The binder covers a patch where a helix, a loop and a strand lie side by side on an archaeal Lrp/AsnC family transcriptional regulator. Aromatic and aliphatic side chains mix with charged ones here, and exposed backbone offers hydrogen bonds. The binder is a nanobody, numbered sequentially along its chain.

Target sequence: MYEAYLQRREAGSTAIGFVLIGTHPTKEKEVYHALLAIKEVVELYPLFGEYDLIAKVEASDYDTIGEIVVSKIRAIEGVRATKTLARMAF

Starting nanobody: EVQLVESGGGLVQPGGSLRLSCAASGFTIRNNWMSWVRQAPGKGLEWIGRITFFDVTEYNPSLKSLVTISRDNSKNTLYLQMNSLRAEDTATYYCARARTNSVKGNPLDADYWGQGTTVTVSS

Folding the sequences together gives this model.
């Protein structure tokens, strides 16, 4: 565990995106559960407001984050809408 | 002050069932990922499972058929139901609050632990 964590850090920069996820009414639990199974989703929280969930997504680059959103997140039954916010690197 | 207090342990015969409780204070159990962990005498910690937002649960695959985690948010209390108990289930059982709500983290990484309640499975 710890050594795998160190190797991941040392392998270079990891791209981080924050994905706002809107769900159809009454689908929040099902979408939340499906999102937990996606390996690139590292944090996941319910929200109040326009969107129902926010996911922190980590991948090797931002193109891969985009692919995850389109092919994995938007593919979940019950996902109504998504908006991706890329983290600024400093 | 955050506190977790387990109860409901004791002596049970093989094949029996037992429900453990974990009373939480100083925080709202509904807003946190919570885990059950056990430690058999002379052995390391074994993660049993957790309950997350929307009461979505995840279990150690080796224990999944034997256990059910639930909570009663109105009583701020976490539960572990155990069935078909065997001698190897003899352990001290702990509830724990996850340090972060991270799907990729060590499931044993907790910032608060209870004192534990002891379950002995013996004829």
């Amino acid at each position: 565990m710890y050594e795998a964590y160190l190797q991941r850090r040392e392998a270079g920069s990891t791209a981080i995106g924050f994905v706002l996820i809107g769900t159809h009414p009454t689908k929040e639990k099902e979408v939340y559960h499906a999102l937990l199974a996606i390996k690139e989703v590292v944090e996941l929280y319910p929200l109040f407001g326009e969107y129902d969930l926010i996911a922190k997504v980590e991948a090797s680059d931002y193109d891969t984050i985009g692919e995850i959103v389109v092919s994995k997140i938007r593919a979940i039954e019950g996902v109504r809408a998504t908006k991706t916010l890329a983290r600024m690197a400093f | 002050e955050v506190q977790l207090v387990e109860s409901g342990g004791g002596l049970v015969q093989p094949g029996g069932s037992l429900r453990l409780s974990c009373a939480a204070s100083g925080f709202t159990i509904r807003n946190n990922w919570m885990s059950w962990v056990r430690q058999a005498p002379g052995k390391g910690l074994e993660w049993i499972g957790r309950i997350t937002f929307f009461d979505v649960t995840e279990y150690n695959p080796s224990l999944k058929s034997l256990v059910t985690i639930s909570r009663d948010n109105s009583k701020n209390t976490l539960y572990l139901q155990m069935n078909s108990l065997r001698a190897e289930d003899t352990a001290t059982y702990y509830c724990a609050r996850a340090r972060t709500n991270s799907v990729k983290g060590n499931p044993l990484d907790a910032d608060y632990w209870g004192q534990g309640t002891t379950v002995t499975v013996s004829s």

At the start, the binder's W33 in CDR1 hydrogen-bonds to target Y32 and rests against target L36. In CDR2, F53, F54 and V56 gather around that same tyrosine, while CDR3 residues 101 to 104 run past target Y45, V42 and K39. All structures and binding effects described here come from computation rather than measurement.

Problem: What does F53V + F54R + V103W do to the starting design?

Solution: It is predicted to bind more weakly. The two phenylalanines originally cover target Y32 and P46, and V103 contacts target L36 and V42. The variant has no reliable pose, so the loss of aromatic packing is only a plausible cause.

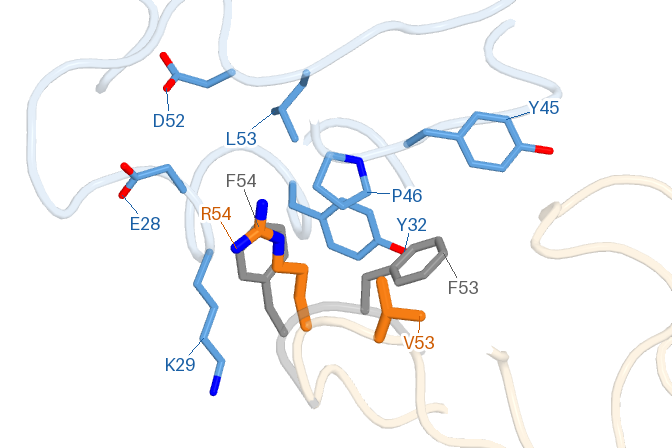
F54R and F53V are overlaid on the earlier pose near target Y32, Y45 and P46, with old side chains gray, new ones orange and target residues blue. These views use one predicted model apiece and draw its polar contacts as dashes; the description keeps to bonds found in a majority of the models.

Problem: How does V56L + A98G + V103L compare with the start?

Solution: This step is computed to be unfavorable. V56 originally meets target K29, Y32 and H33, whereas A98 has no lasting contact. Leucines may fit the two valine sites poorly, or glycine may loosen CDR3, but the variant cannot be placed well enough to tell.

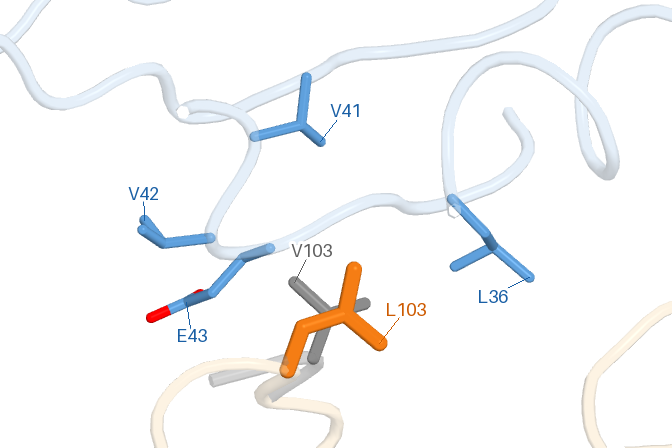
V103L is laid onto the earlier pose beside target L36, V41 and V42.

Problem: What follows from T52R + S102A + K104E in the starting design?

Solution: Weaker binding is predicted. Alanine lacks the hydroxyl with which S102 bonds to the backbone of target V42, and glutamate cannot donate the hydrogen bond that K104 gives to the backbone of target K39. Either loss could matter, though the new pose is uncertain.

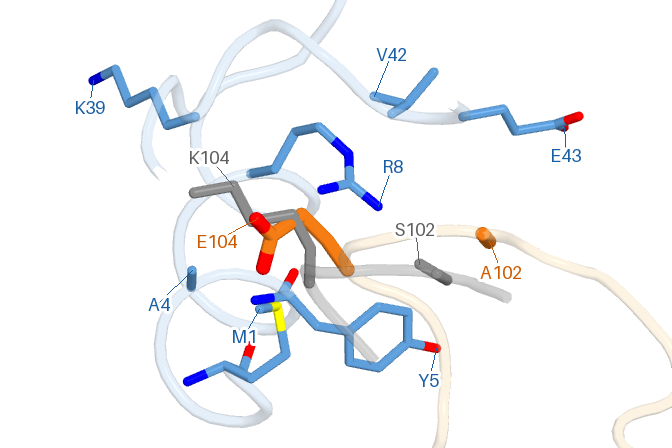
K104E and S102A appear with target K39, V42 and E43.

Problem: And if the start receives F53Y + V56L + K104D?

Solution: The combination is computed to be unfavorable. It adds a hydroxyl to the ring lying against target Y32, Y45 and P46, enlarges binder residue 56, and puts a short acid where lysine reaches target K39 and V42. No dependable pose shows which matters.

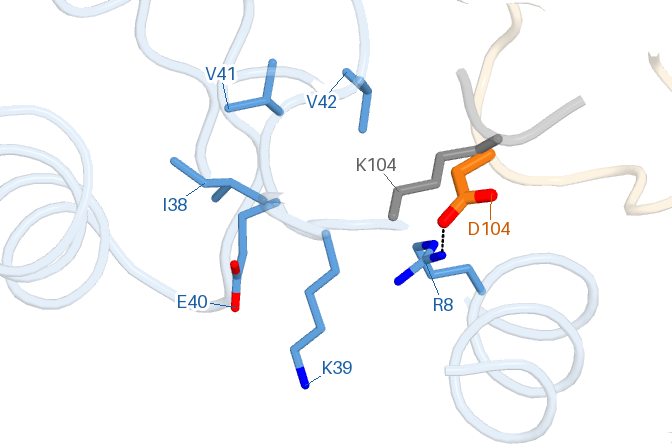
K104D is shown with target I38, K39, E40 and V42.

Problem: What happens with N101M + V103P + K104Q, all in the starting CDR3?

Solution: The variant is predicted to bind more tightly and becomes the best design so far. M101 keeps the contact with target Y45, and methionine may suit that ring better than asparagine does. P103 still touches target L36 and V42 but gives up the backbone hydrogen bond to V42, perhaps repaying it by stiffening the loop. Q104 bonds to the backbone of target I38 instead of K39. All three carry forward, their separate effects unknown.

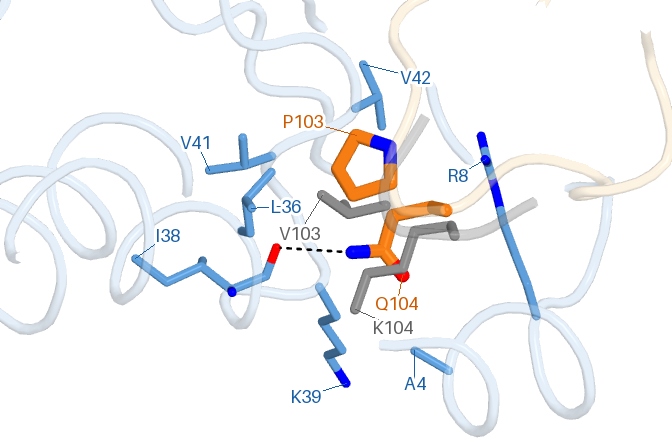
K104Q and V103P are shown with target L36, I38, K39 and V42.

Problem: How does this new design respond to E58D + S102F + N106Q?

Solution: It is predicted to bind much more weakly. E58 and N106 have no stable partners on the target, while S102 bonds to the backbone of target V42. Phenylalanine cannot keep that side-chain bond and may crowd the strand, an inference without a trustworthy pose to support it.

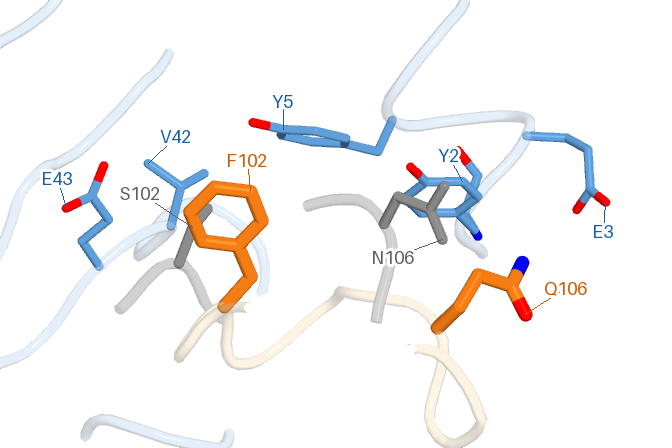
S102F and N106Q appear with target Y5, V42 and E43.

Problem: What about N32Y + V56I + S102G, one substitution in each CDR?

Solution: This step is computed to be favorable, and all three join the best design so far. The binder's new Y32 makes no consistent contact. I56 keeps valine's branched shape and brings more nonpolar surface to target K29, Y32 and H33. G102 loses serine's hydrogen bond, but neighboring M101 gains a backbone bond with target L44, suggesting that glycine lets the loop settle along the strand. The gain comes despite lost packing of T52, F54 and P103 against target Y32, L53 and V42, respectively.

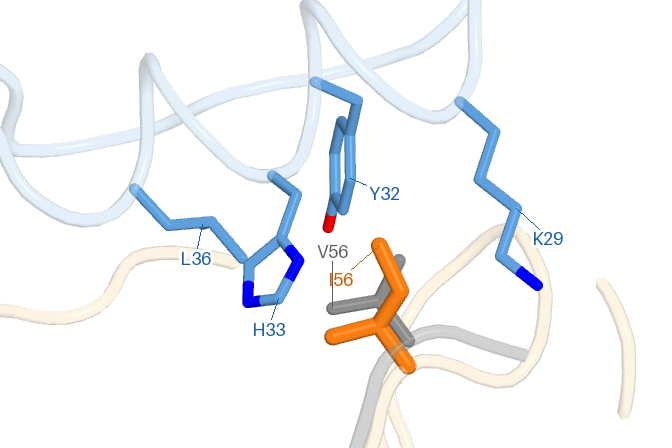
V56I is shown among target K29, Y32, H33 and L36.

Problem: What does restoring three starting residues through M101N + G102S + Q104K do?

Solution: Much weaker binding is predicted. Beforehand, M101 engages target L44 and Y45, and Q104 lies against target K39 and V42. The new arrangement is unresolved, but the original residues may suit a loop containing P103 poorly.

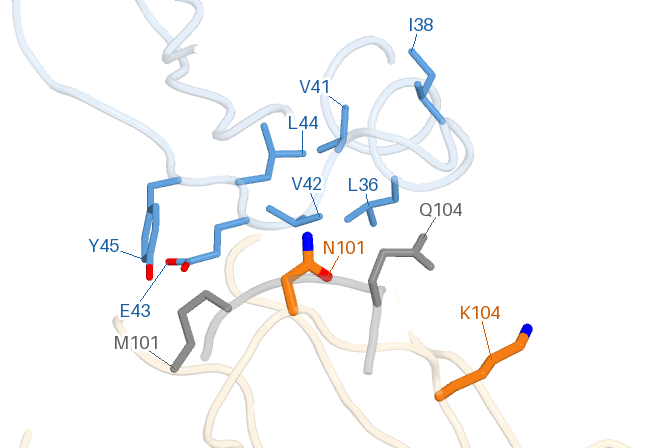
M101N and Q104K are overlaid on the earlier pose near target V42, L44 and Y45.

Problem: How does the best design so far fare with F54I + M101E + G102Y?

Solution: The change is computed to be strongly unfavorable. It removes the ring touching target E28, K29, Y32 and P46, puts a charge where methionine meets target Y45, and adds bulk close to the strand. Each could hurt, and no reliable pose distinguishes them.

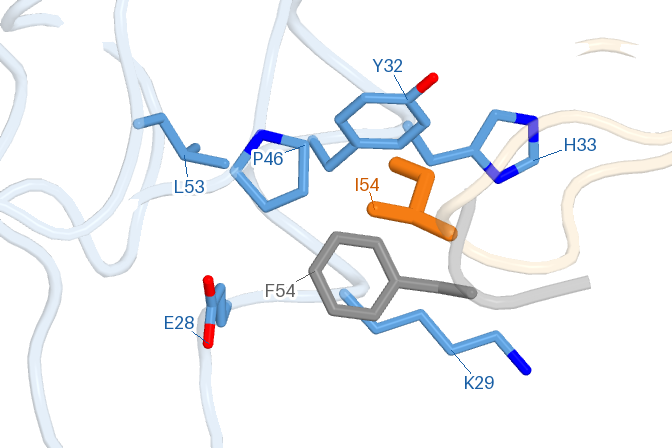
F54I is laid onto the earlier pose among target E28, K29, Y32 and P46.

Problem: What is the effect of R30S + F54Y + G102S?

Solution: The variant is predicted to bind more weakly. Binder position 30 has no steady contact either way, Y54 keeps phenylalanine's partners, and S102 regains the bond to the backbone of target V42. The contacts do not explain the decline, though burying hydroxyl groups may carry a cost.

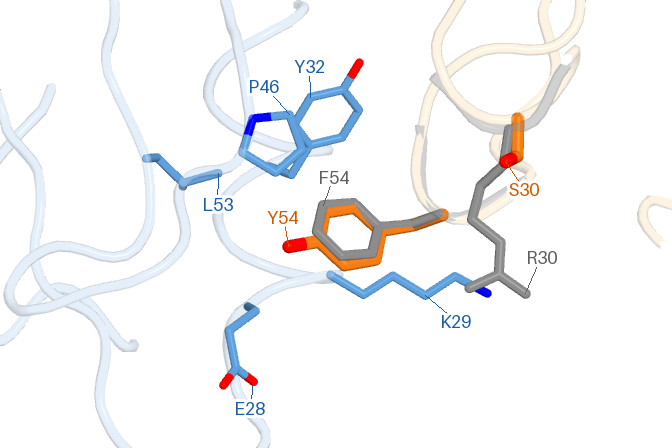
F54Y and R30S are shown with target E28, K29, Y32 and P46.

Problem: Where does T28S + T52L + G105A lead?

Solution: Tighter binding is predicted, making this the best design so far. S28 and A105 make no lasting contact, and L52 only grazes target Y32 and L36, as threonine does. Elsewhere, F54 regains target L53 and T100 now meets target E43. The benefit may therefore be indirect, through loop shape, and belongs to the three substitutions as a group.

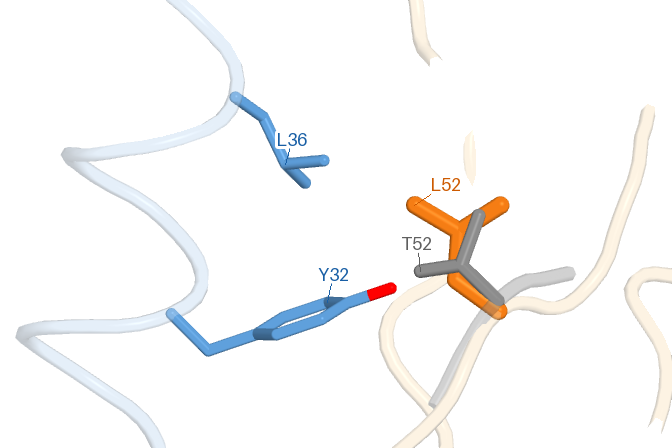
T52L appears beside target Y32 and L36.

Problem: What does W33V + F54Y + M101L do to this design?

Solution: It is computed to be highly unfavorable. V33 loses both tryptophan's hydrogen bond to target Y32 and its contact with target L36, probably for lack of reach and a donor group. Y54 no longer meets target L53. L101 touches target L44 and Y45 but lacks the backbone bond, and T100 parts from target E43.

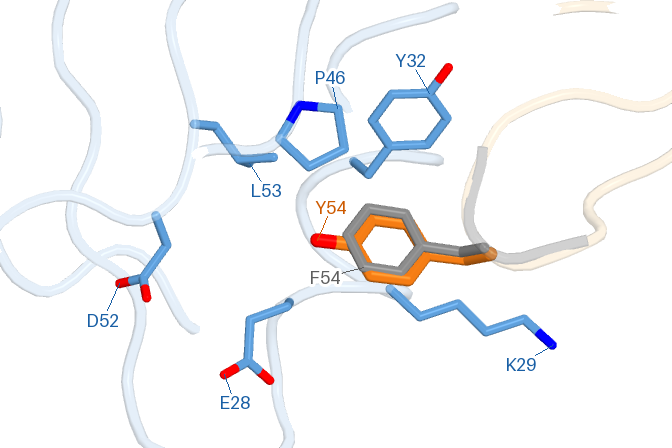
F54Y is shown among target K29, Y32, P46 and L53.

Problem: How does W33M + I56A + T100A turn out?

Solution: This variant is predicted to bind far more weakly. M33 and A100 lose their hold on the target, A56 retains only target Y32, and F54 leaves target L53. A backbone hydrogen bond from F53 to target Y32 and new P103 contacts with target V41 and E43 apparently cannot offset the thinner coverage of the helix.

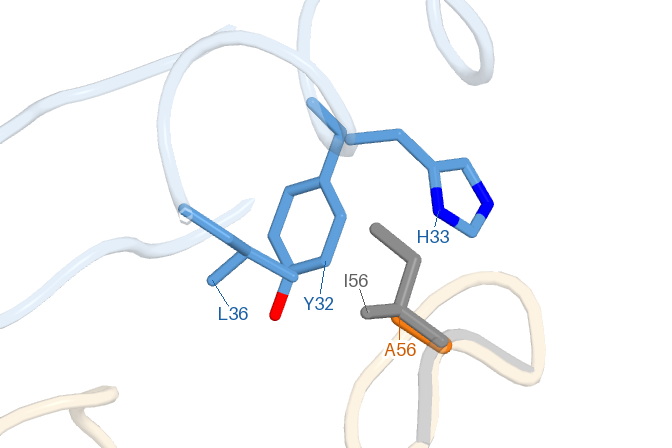
I56A appears near target Y32, H33 and L36, with the old binder laid onto the new pose.

Problem: What if CDR3 takes T100Y + G102A + P103E?

Solution: The result is computed to be strongly unfavorable. Y100 loses target E43, and A102, like glycine, only brushes the strand. E103 still meets target L36, but sets a charge against a nonpolar side chain. M101 loses its backbone bond with target L44 and Q104 shifts from target K39 to V42, suggesting a displaced loop.

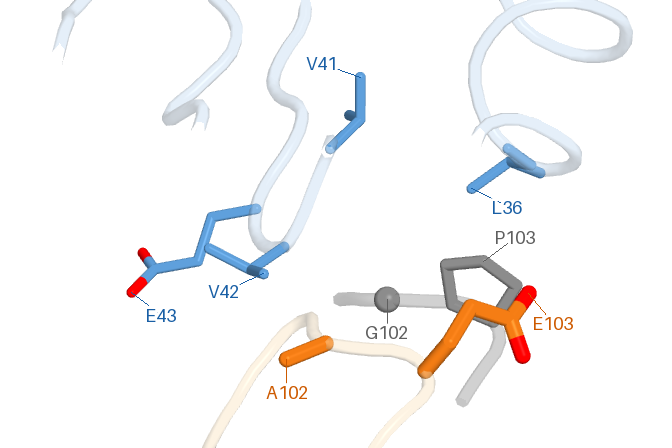
P103E and G102A are shown with target L36, V42 and E43.

Problem: And with M101Y + G102L + P103M in the same loop?

Solution: Binding is predicted to be much weaker. L102 reaches target Y5 and E43, and M103 spreads over target L36, V41, V42 and L44, forming a backbone bond with V42. However, Y101 keeps target Y45 without the bond to L44, and W33, T100 and Q104 lose their packing against target L36, E43 and K39. Larger side chains seem to win local contacts at their neighbors' expense.

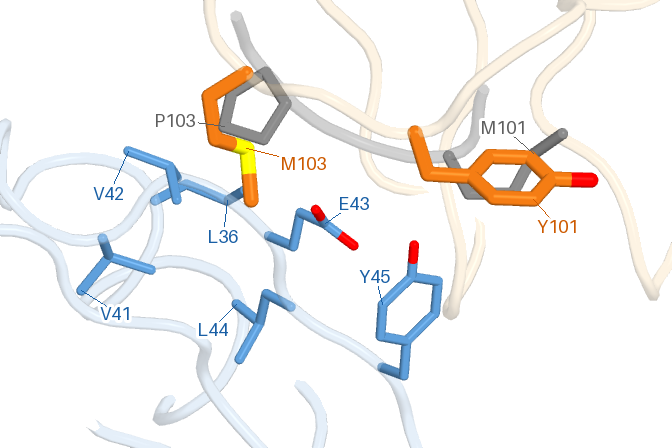
P103M and M101Y appear near target L36, V42, L44 and Y45, with the old binder laid onto the new pose.

Problem: What comes of L52F + I56T + P103A?

Solution: The step is computed to be unfavorable. F52 settles against target H33 and L36, T56 hydrogen-bonds to that histidine, and A103 adds contact with target K39 and a backbone bond with target V41. Yet T56 leaves target Y32 and T100 leaves target E43. Those losses, along with proline's rigidity, may outweigh the new bonds.

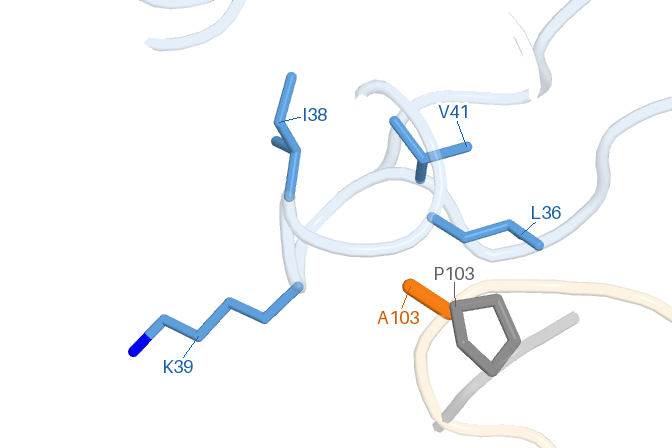
P103A is shown with target L36, K39 and V41.

Problem: How does I56H + G102D + Q104E compare with the best design so far?

Solution: It is predicted to bind far more weakly. A polar ring replaces the isoleucine lying against target K29, Y32 and H33. E104 might pair with target K39, but D102 could be repelled by target E43. Without a credible pose, these remain conjectures.

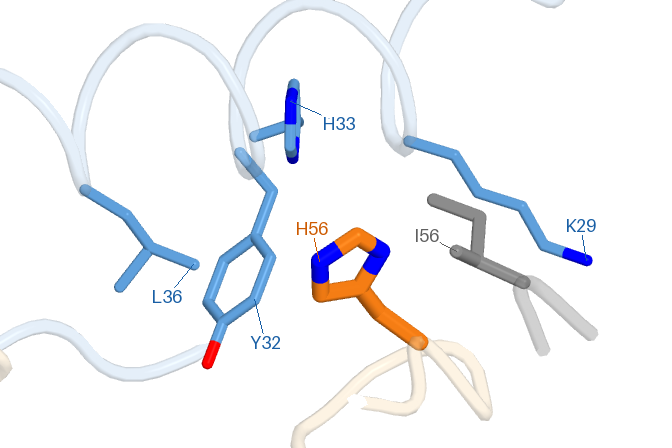
I56H appears among target K29, Y32, H33 and L36.

The best design overall carries T28S + N32Y + T52L + V56I + N101M + S102G + V103P + K104Q + G105A. It is predicted to bind much more tightly than the start, and its interface is modelled with moderate confidence.

Final nanobody: EVQLVESGGGLVQPGGSLRLSCAASGFSIRNYWMSWVRQAPGKGLEWIGRILFFDITEYNPSLKSLVTISRDNSKNTLYLQMNSLRAEDTATYYCARARTMGPQANPLDADYWGQGTTVTVSS

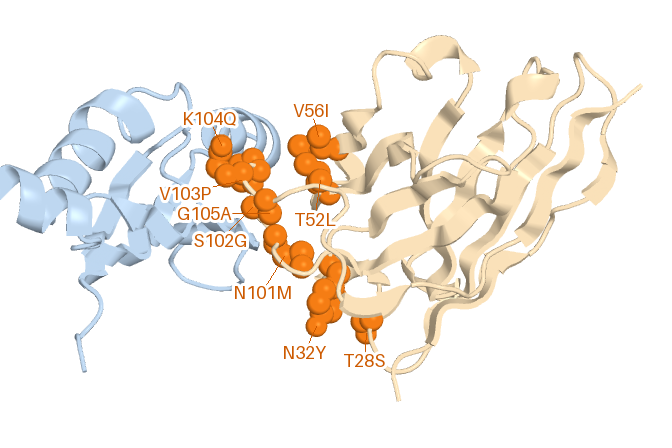
The final complex has the target in pale blue and the binder in pale orange, with side chains that differ from the start as orange spheres.

On the target's helix, the predictions favor aromatic and nonpolar side chains around Y32. Binder W33 hydrogen-bonds to it and covers target L36, F53 and F54 bridge from it to target P46, and I56 lies across target K29, Y32 and H33. Along the target's strand and loop, they favor a close-fitting CDR3: T100 against target E43, a flexible, nonpolar M101 on target Y45 with its backbone bonded to L44, glycine at 102, proline at 103 on target L36, and a neutral Q104 beside target K39.

Because substitutions always come in groups here, each single-position preference is an inference. Taken together, the predictions argue against shrinking binder residues 33 or 56, replacing the CDR2 phenylalanines, putting bulk at 102, or placing acids at 101 to 104. They also disfavor extra contacts or hydrogen bonds when these come with the loss of W33's packing or of the backbone bond to target L44.